Residue replacements in an antibody Fv directed at a bacterial YCII-related domain-containing protein

Target, a YCII-related domain-containing protein or one domain of it: MKWCILIFFVLFLATPANGGDMKKDTTQTYVYFYFMKKKPEIIKQAAPDHAKYWMSLKLDGYKGGPFADRSGGMILFKAKSKESASMTVAGDPFVIHDLIGESWLKPWVAH

Starting Fv: VH: EVQLVQSGAEVKKPGESLKISCKGSGYSFELFWLAWVRQMPGKGLEWMGMIQIVIDNTRYSPSFQGQVTISADKSITTAYLQWSSLKASDTAMYYCARVDNGRGMAMAYWGQGTLVTVSS VL: DIVMTQTPLSSPVTLGQPASISCRSSQSFEDKSRYITPSWLQQRPGQPPRLLIYKNSKRFSGVPDRFSGSGAGTDFTLKISRVEAEDVGVYYCMQTSSLHATFGGGTKVEIK

The two are predicted to dock like this:
Amino acid sequence: MKWCILIFFVLFLATPANGGDMKKDTTQTYVYFYFMKKKPEIIKQAAPDHAKYWMSLKLDGYKGGPFADRSGGMILFKAKSKESASMTVAGDPFVIHDLIGESWLKPWVAH
Amino acid sequence: EVQLVQSGAEVKKPGESLKISCKGSGYSFELFWLAWVRQMPGKGLEWMGMIQIVIDNTRYSPSFQGQVTISADKSITTAYLQWSSLKASDTAMYYCARVDNGRGMAMAYWGQGTLVTVSS
Amino acid sequence: DIVMTQTPLSSPVTLGQPASISCRSSQSFEDKSRYITPSWLQQRPGQPPRLLIYKNSKRFSGVPDRFSGSGAGTDFTLKISRVEAEDVGVYYCMQTSSLHATFGGGTKVEIK
Repeated sequence: MKWCILIFFVLFLATPANGGDMKKDTTQTYVYFYFMKKKPEIIKQAAPDHAKYWMSLKLDGYKGGPFADRSGGMILFKAKSKESASMTVAGDPFVIHDLIGESWLKPWVAH
Repeated sequence: EVQLVQSGAEVKKPGESLKISCKGSGYSFELFWLAWVRQMPGKGLEWMGMIQIVIDNTRYSPSFQGQVTISADKSITTAYLQWSSLKASDTAMYYCARVDNGRGMAMAYWGQGTLVTVSS
Repeated sequence: DIVMTQTPLSSPVTLGQPASISCRSSQSFEDKSRYITPSWLQQRPGQPPRLLIYKNSKRFSGVPDRFSGSGAGTDFTLKISRVEAEDVGVYYCMQTSSLHATFGGGTKVEIK
């Protein structure tokens, strides 16, 4: 029975008055939460490029910084999809230089 | 759609300078690395170098370090490959390619190529 | 630098038969955890290269499922299960490590 709902909704999409965007924007806030590997000399060298990367992107909804103990950090930003968000994270110099241990990337609904 | 459009073919003499271009469209240009690849006539592919556009960070193959300059202009979504003094041995096809970190740094999208001919 | 050595140099194949292309790296790649994953490119006559396989075994968008990649350690393989006329061209393996890319020498696939 679950199938019938989707078919029924597709039929309603034939309404031309809405002529709306066929590529729906699903922009969400993503939380990138990460911990660093134990490589302090390499991390110190890469940290300026990491900061420059995120600042230069000028992302909508951006807020980020390290944890107080500098074991890792958290970055908030808006992206249109998990794939787009993942591509943004993948360009981080910390990721490129293999300095990230555990990490998570999740859409976040803030109140 | 993702497109990389390169500048037209060039005929040059040894000792001349040259700057060829690669314009990206259909994606967020600054999010990716852009690579330059040489293919000499009848030969295989050679990586020349690449640039992380968002922070202007370049990496060169040892064979090309000091031989060429890779740069980009984010405001017009264009990357460049430049020689200060061409040699006859620079005669080749030159490709640009978008490098995707999320795909293991694979070269996922390619320009059509720019033929550079250097002869006396 | 990591050297990528391809064999064979040329692979003449009867239409509809399989083809297998090998690529050997001069150093062992790390395991699958994060690091270097070979990719495979196809260059048809007169055309720019195109991506077939990334991360050793993942097909790029629009690539037919007759193309498959596999391998581990230093030995990697691209297979074409049934060669079609459009598969004529040169195939390259590629790796990127420490932000430094290298290509194999290429393997020409041609119809007998």

The site is mostly helical and spans two stretches of the target, from D49 to L57 and from S86 to H97, with loop residues nearby. Binder residues are marked HC (heavy chain) or LC (light chain) and numbered sequentially along each chain. All structures and outcomes here are predictions, and none rests on a binding measurement.

In the starting design, CDR-H2 covers the first stretch, with HC V54 against target Y53, S56 and L57 and HC I55 against target D49, K52 and Y53. On the second stretch, HC F32 meets target M87, HC W33 meets target I96, and LC L99 lies on target I96 and H97. HC Q52 and HC N101 hydrogen-bond to the target backbone at G91 and A90, respectively. Each candidate is made from, and compared with, the best design so far, called the parent.

Candidate 1 is HC V54Q + HC N101W. In the parent, the valine rests on target Y53, S56 and L57, while the CDR-H3 asparagine contacts target A90 and bonds to its backbone. Predicted binding is weaker, and the parent is kept. The complex cannot be modelled with confidence, so the new contacts are unknown. A polar amide may suit the largely nonpolar patch poorly, or tryptophan may be too bulky beside target A90.

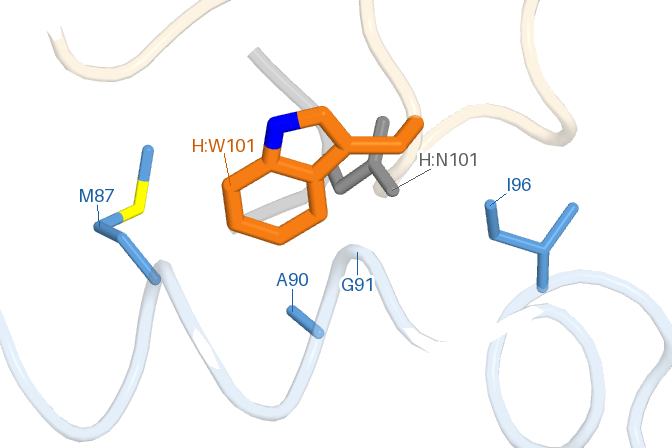
HC N101W is shown near target M87, A90, G91 and I96, with the old side chain in gray, the new one in orange and target residues in blue. These views use one predicted model apiece and draw its polar contacts as dashes; the text counts only contacts that most of the models share.

Candidate 2, HC Q52L + LC R34H, replaces the glutamine bonded to the backbone of target G91 and a CDR-L1 arginine that grazes target D98. Predicted binding is reduced. No reliable placement of the Fv emerges. Leucine cannot form the glutamine's hydrogen bond, which is a plausible cost, although the histidine may contribute too.

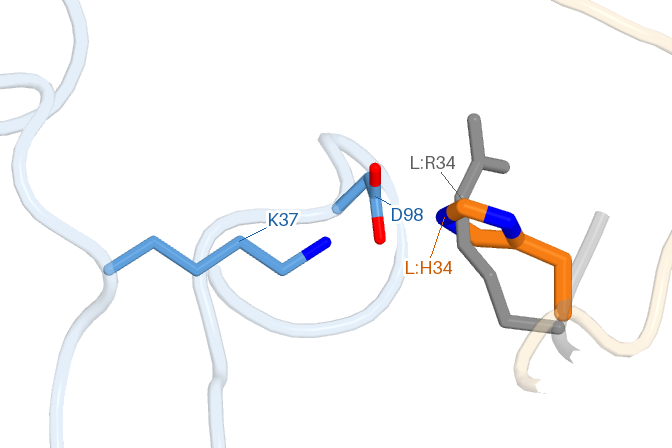
LC R34H is laid onto the parent's pose beside target K37 and D98.

Candidate 3 changes neighbors in CDR-H1, HC W33F + HC L34V. The tryptophan lies against target I96, and the leucine has no lasting contact with the target. Predicted binding is much stronger, and this candidate becomes the parent. HC F33 still meets target I96, and HC V34 stays out of contact, so the contacts do not explain the gain. The smaller side chains may let the loop settle better, but neither can be credited alone.

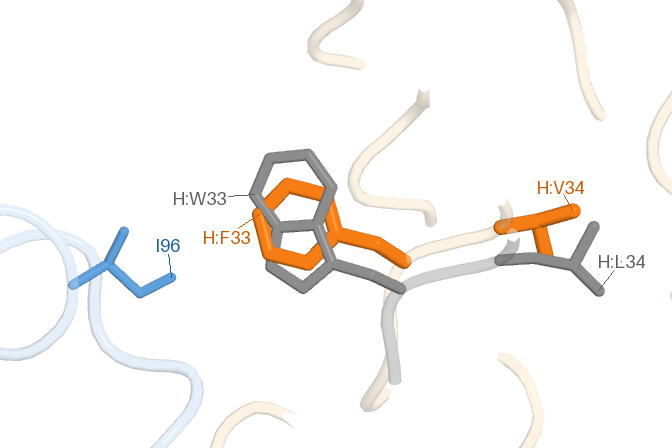
HC W33F + HC L34V is shown with target I96.

Candidate 4 carries HC I55D + LC K32I. HC I55 sits against target D49, K52 and Y53 and makes a backbone hydrogen bond to K52, whereas LC K32 has no consistent target partner. Predicted binding is greatly reduced. The binding geometry is uncertain, leaving no new contacts to interpret. Aspartate removes nonpolar surface and would put a negative charge near target D49, which makes it the likelier cause.

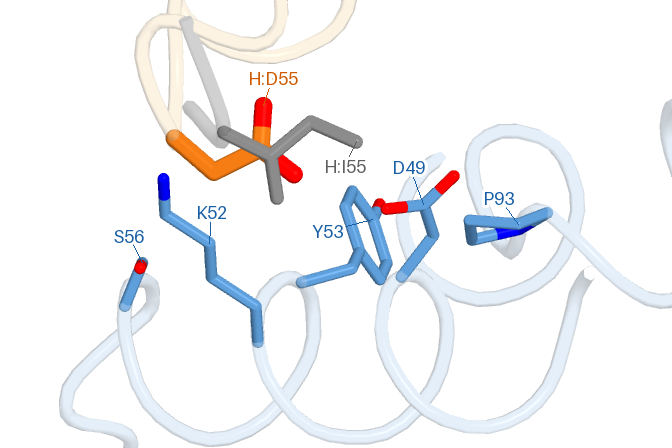
HC I55D is shown among target D49, K52, Y53, S56 and P93.

In candidate 5, HC Q52S + LC S33H, the replaced glutamine bonds to the backbone of target G91, and the replaced serine lightly touches target D98. The result is much weaker predicted binding. The Fv shifts on the target, HC S52 makes no stable contact, and LC H33 only brushes target K37, D98 and I100. Serine is probably too short to reach target G91. Together with candidate 2, this suggests that the glutamine's bond matters, though neither candidate changes it alone.

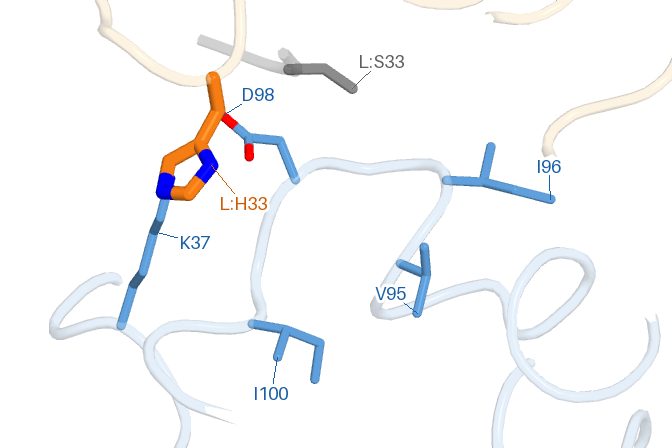
LC S33H is shown with target K37, V95, I96, D98 and I100.

Candidate 6 alters CDR-H3 with HC N101P + HC G102L. In the current parent, the asparagine lies against target A90 and G91, and the glycine only just reaches A90. Predicted binding is greatly improved, and both replacements are carried forward. HC P101 keeps the contacts with target A90 and G91, while HC L102 spreads over target S86, M87 and A90. The leucine likely covers helix surface that glycine leaves open, and the proline may stiffen the loop, but their shares cannot be separated.

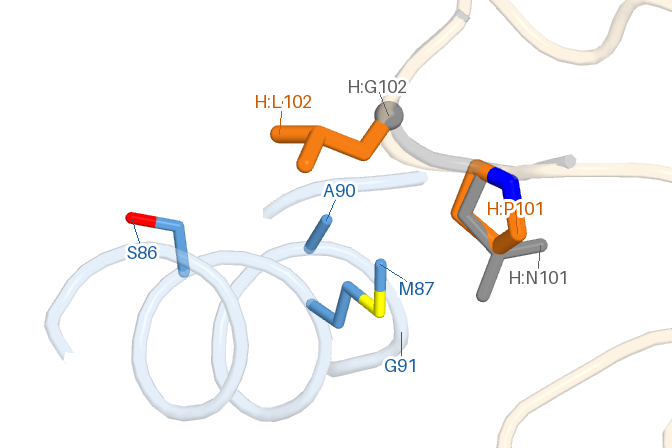
HC N101P + HC G102L is shown against target S86, M87, A90 and G91.

Candidate 7, HC F33Y + HC P101N, adds a hydroxyl to the ring on target I96 and restores asparagine in place of the proline on target A90 and G91. Relative to the parent, predicted binding is much weaker. HC Y33 still contacts target I96, and HC N101 touches target A90 and I96 and bonds to the A90 backbone, but HC L102 loses target S86. The regained bond evidently does not offset the costs. Proline may help position the leucine, or the hydroxyl may be poorly accommodated in nonpolar surroundings.

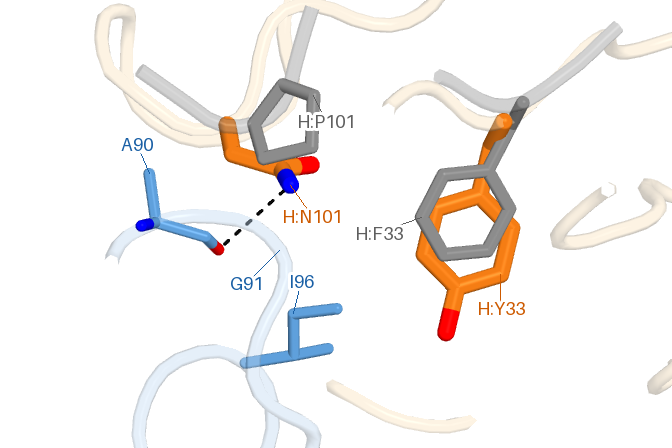
HC F33Y + HC P101N is shown with target A90, G91 and I96.

Candidate 8 is HC N57K + LC T37R. The CDR-H2 asparagine makes glancing contact with target D49, and the CDR-L1 threonine has no regular target contact. Predicted binding is stronger, making this the new parent. HC K57 lies against target D49 and forms a salt bridge with it. LC R37 does not engage the target, but nearby LC R34 gains a salt bridge to target D98. Better pairing with these acidic residues probably underlies the gain, with any effect of LC R37 being indirect.

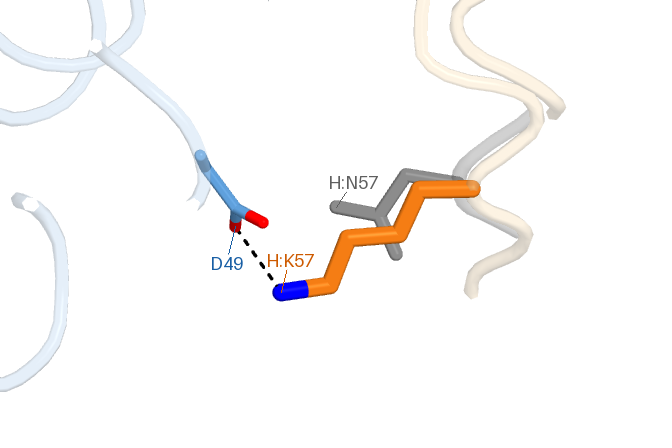
HC N57K is shown beside target D49.

Candidate 9, HC D100N + HC M105L, changes CDR-H3 residues that have no persistent contact with the target. Predicted binding is essentially unchanged, and the parent stays. HC N100 grazes target M87, and HC L105 remains out of contact. Elsewhere, HC L31 and HC P101 settle against target M87 and LC D31 forms a salt bridge with target K39, while HC V54 loses target S56 and LC R34 loses a hydrogen bond to the backbone of target I96. These gains and losses may roughly cancel.

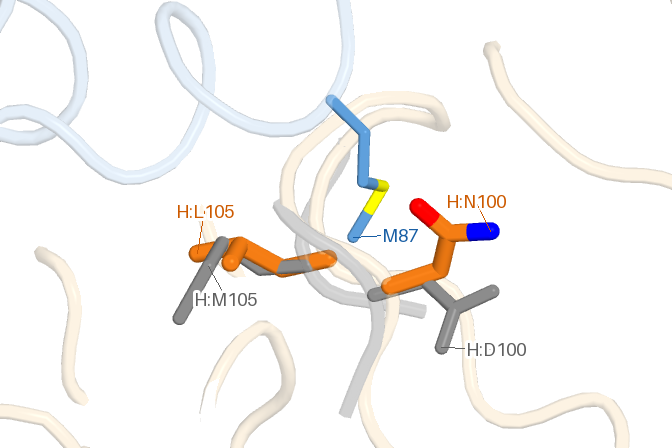
HC D100N + HC M105L is shown with target M87.

Candidate 10 combines LC R34G + LC F60Y. The arginine bonds to the backbone of target I96 and lies against target D98 in a salt bridge, while the CDR-L2 phenylalanine has no stable target partner. Predicted binding is about the same, and neither replacement is kept. Neither new residue holds a contact with the target. HC V54 loses target S56, but HC P101 gains target M87 and HC R103 forms a salt bridge with target E83. Despite its contacts, LC R34 appears dispensable here, perhaps because other interactions compensate.

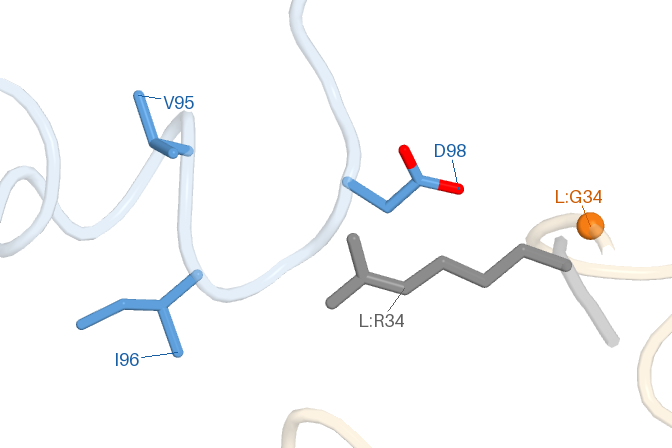
LC R34G is shown near target V95, I96 and D98.

In candidate 11, HC R103L + LC E30L, leucines replace charged residues in CDR-H3 and CDR-L1 that do not steadily touch the target in the parent. There is no appreciable change in predicted binding, and the parent is retained. Neither leucine finds a target contact, which suggests that extra nonpolar surface brings little unless it reaches the target.

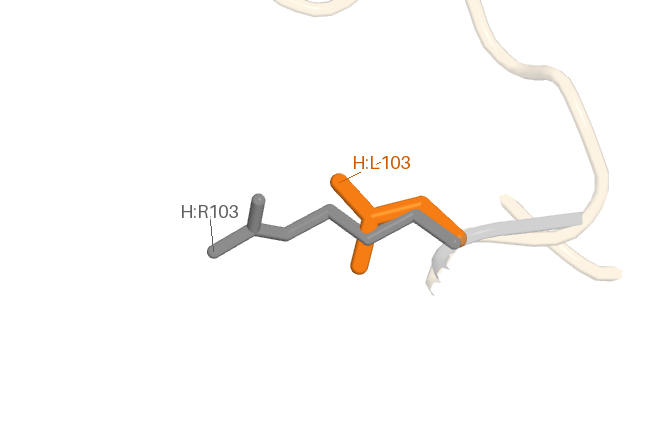
HC R103L is shown with no target residue close enough to draw.

Candidate 12 carries HC I55V + LC R34L. The isoleucine contacts target D49, K52 and Y53, and the arginine engages target I96 and D98. Predicted binding is sharply reduced. HC V55 keeps target K52 and Y53, including the backbone hydrogen bond, but loses D49, and LC L34 makes no lasting contact. Because removal of the arginine is tolerated in candidate 10, shortening HC I55 by a single carbon is the more likely cause, although a penalty specific to LC L34 cannot be excluded.

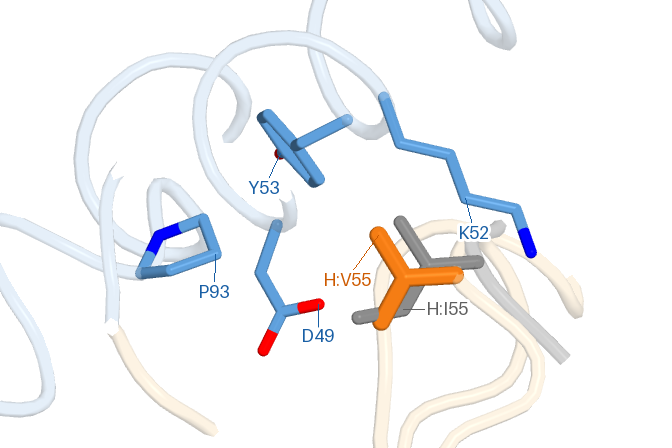
HC I55V is shown with target D49, K52, Y53 and P93.

Candidate 13, HC P101V + LC R34K, replaces the proline on target A90 and G91 and the arginine at target I96 and D98. This pair gives weaker predicted binding. HC V101 touches target A90 and I96 but not G91, LC K34 does not take over the arginine's contacts, and HC V54 loses target S56. Valine is close to proline in size but lacks its ring, so the loss may reflect a change in loop shape or rigidity.

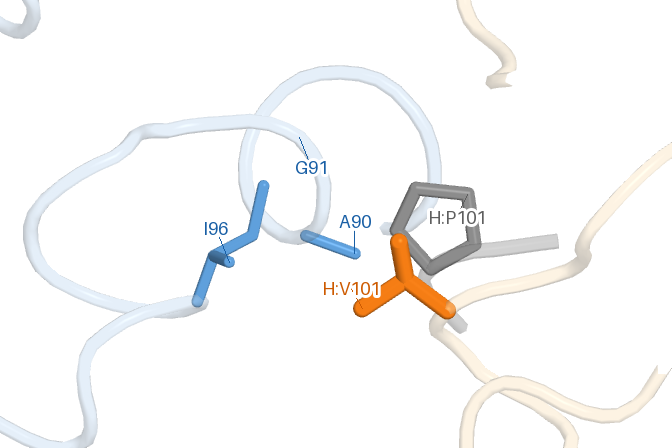
HC P101V is shown beside target A90, G91 and I96.

Candidate 14 is HC L31G + LC S33D. The CDR-H1 leucine skims target Y53, L57, M87 and T88, and the serine lightly contacts target K39 and D98. Predicted binding is much weaker than the parent's. HC G31 loses the leucine's contacts, LC D33 stays at the edge of target K39 and D98, and LC R34 loses its bond to the target I96 backbone. The leucine may fill space between the two helical stretches, or the aspartate may be repelled by target D98, and both could apply.

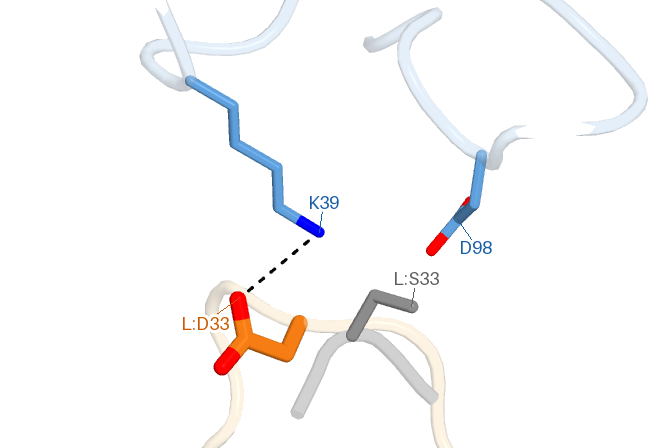
LC S33D is shown with target K39 and D98.

Candidate 15, HC P101Y + HC L102S, replaces the proline on target A90 and G91 and the leucine on target S86, M87 and A90. Predicted binding is reduced by a large margin. HC Y101 contacts target A90 and I96, HC S102 has no stable contact, and HC V54 loses target S56. A small polar serine probably cannot stand in for the leucine, and tyrosine, like valine, lacks proline's restraint on the backbone.

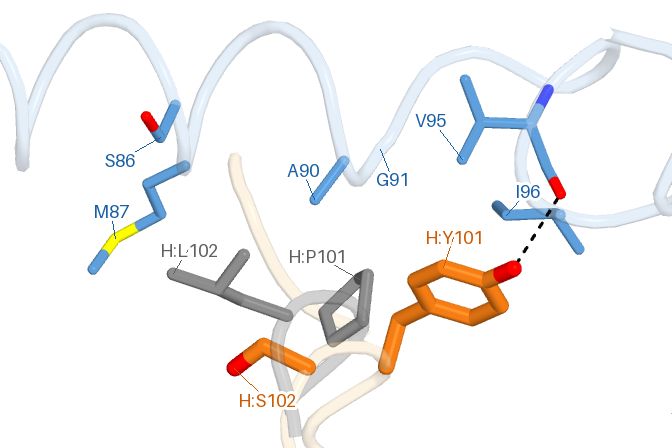
HC P101Y + HC L102S is shown with target S86, M87, A90, G91, V95 and I96.

The best design overall is candidate 8, whose predicted binding is much stronger than that of the starting Fv and whose interface is modelled with confidence. It carries HC W33F + HC L34V + HC N57K + HC N101P + HC G102L + LC T37R.

Final Fv: VH: EVQLVQSGAEVKKPGESLKISCKGSGYSFELFFVAWVRQMPGKGLEWMGMIQIVIDKTRYSPSFQGQVTISADKSITTAYLQWSSLKASDTAMYYCARVDPLRGMAMAYWGQGTLVTVSS VL: DIVMTQTPLSSPVTLGQPASISCRSSQSFEDKSRYIRPSWLQQRPGQPPRLLIYKNSKRFSGVPDRFSGSGAGTDFTLKISRVEAEDVGVYYCMQTSSLHATFGGGTKVEIK

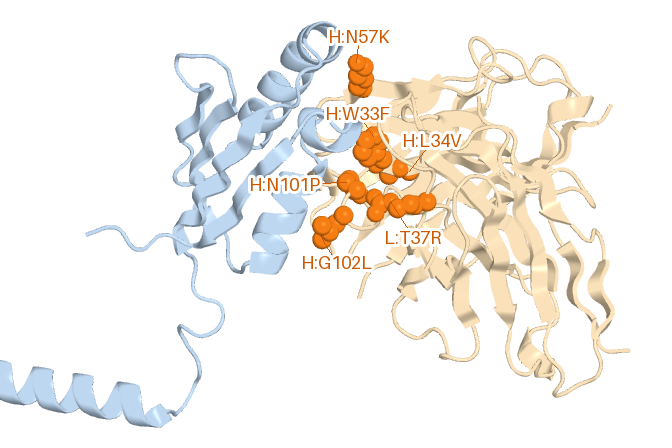
The whole final complex is shown with the target in pale blue, the binder in pale orange and the side chains that differ from the start as orange spheres.

For this target, the predictions favor closely fitting nonpolar side chains on both helical stretches, supported by well-placed polar groups. On the first stretch, these are HC V54 on target Y53, S56 and L57, a full isoleucine at HC 55 on target D49, K52 and Y53, and a positive side chain at HC 57 beside target D49. On the second, they are proline at HC 101 over target A90 and G91, leucine at HC 102 over target S86, M87 and A90, and glutamine at HC 52 reaching the target G91 backbone. Target I96 is covered by HC F33, favored together with HC V34, and by LC L99, which no candidate varies.

The predictions disfavor shortening or charging HC 55, removing the hydrogen bond at HC 52, and giving up the proline and leucine at HC 101 and 102. Candidates with tyrosine at HC 33, glutamine at HC 54, or glycine at HC 31 with aspartate at LC 33 also fare worse. HC 100, 103 and 105 and LC 30 and 60 tolerate the replacements tried without benefit, and the contacts of LC R34 seem optional. Because every candidate carries paired replacements, each preference for a single position remains an inference.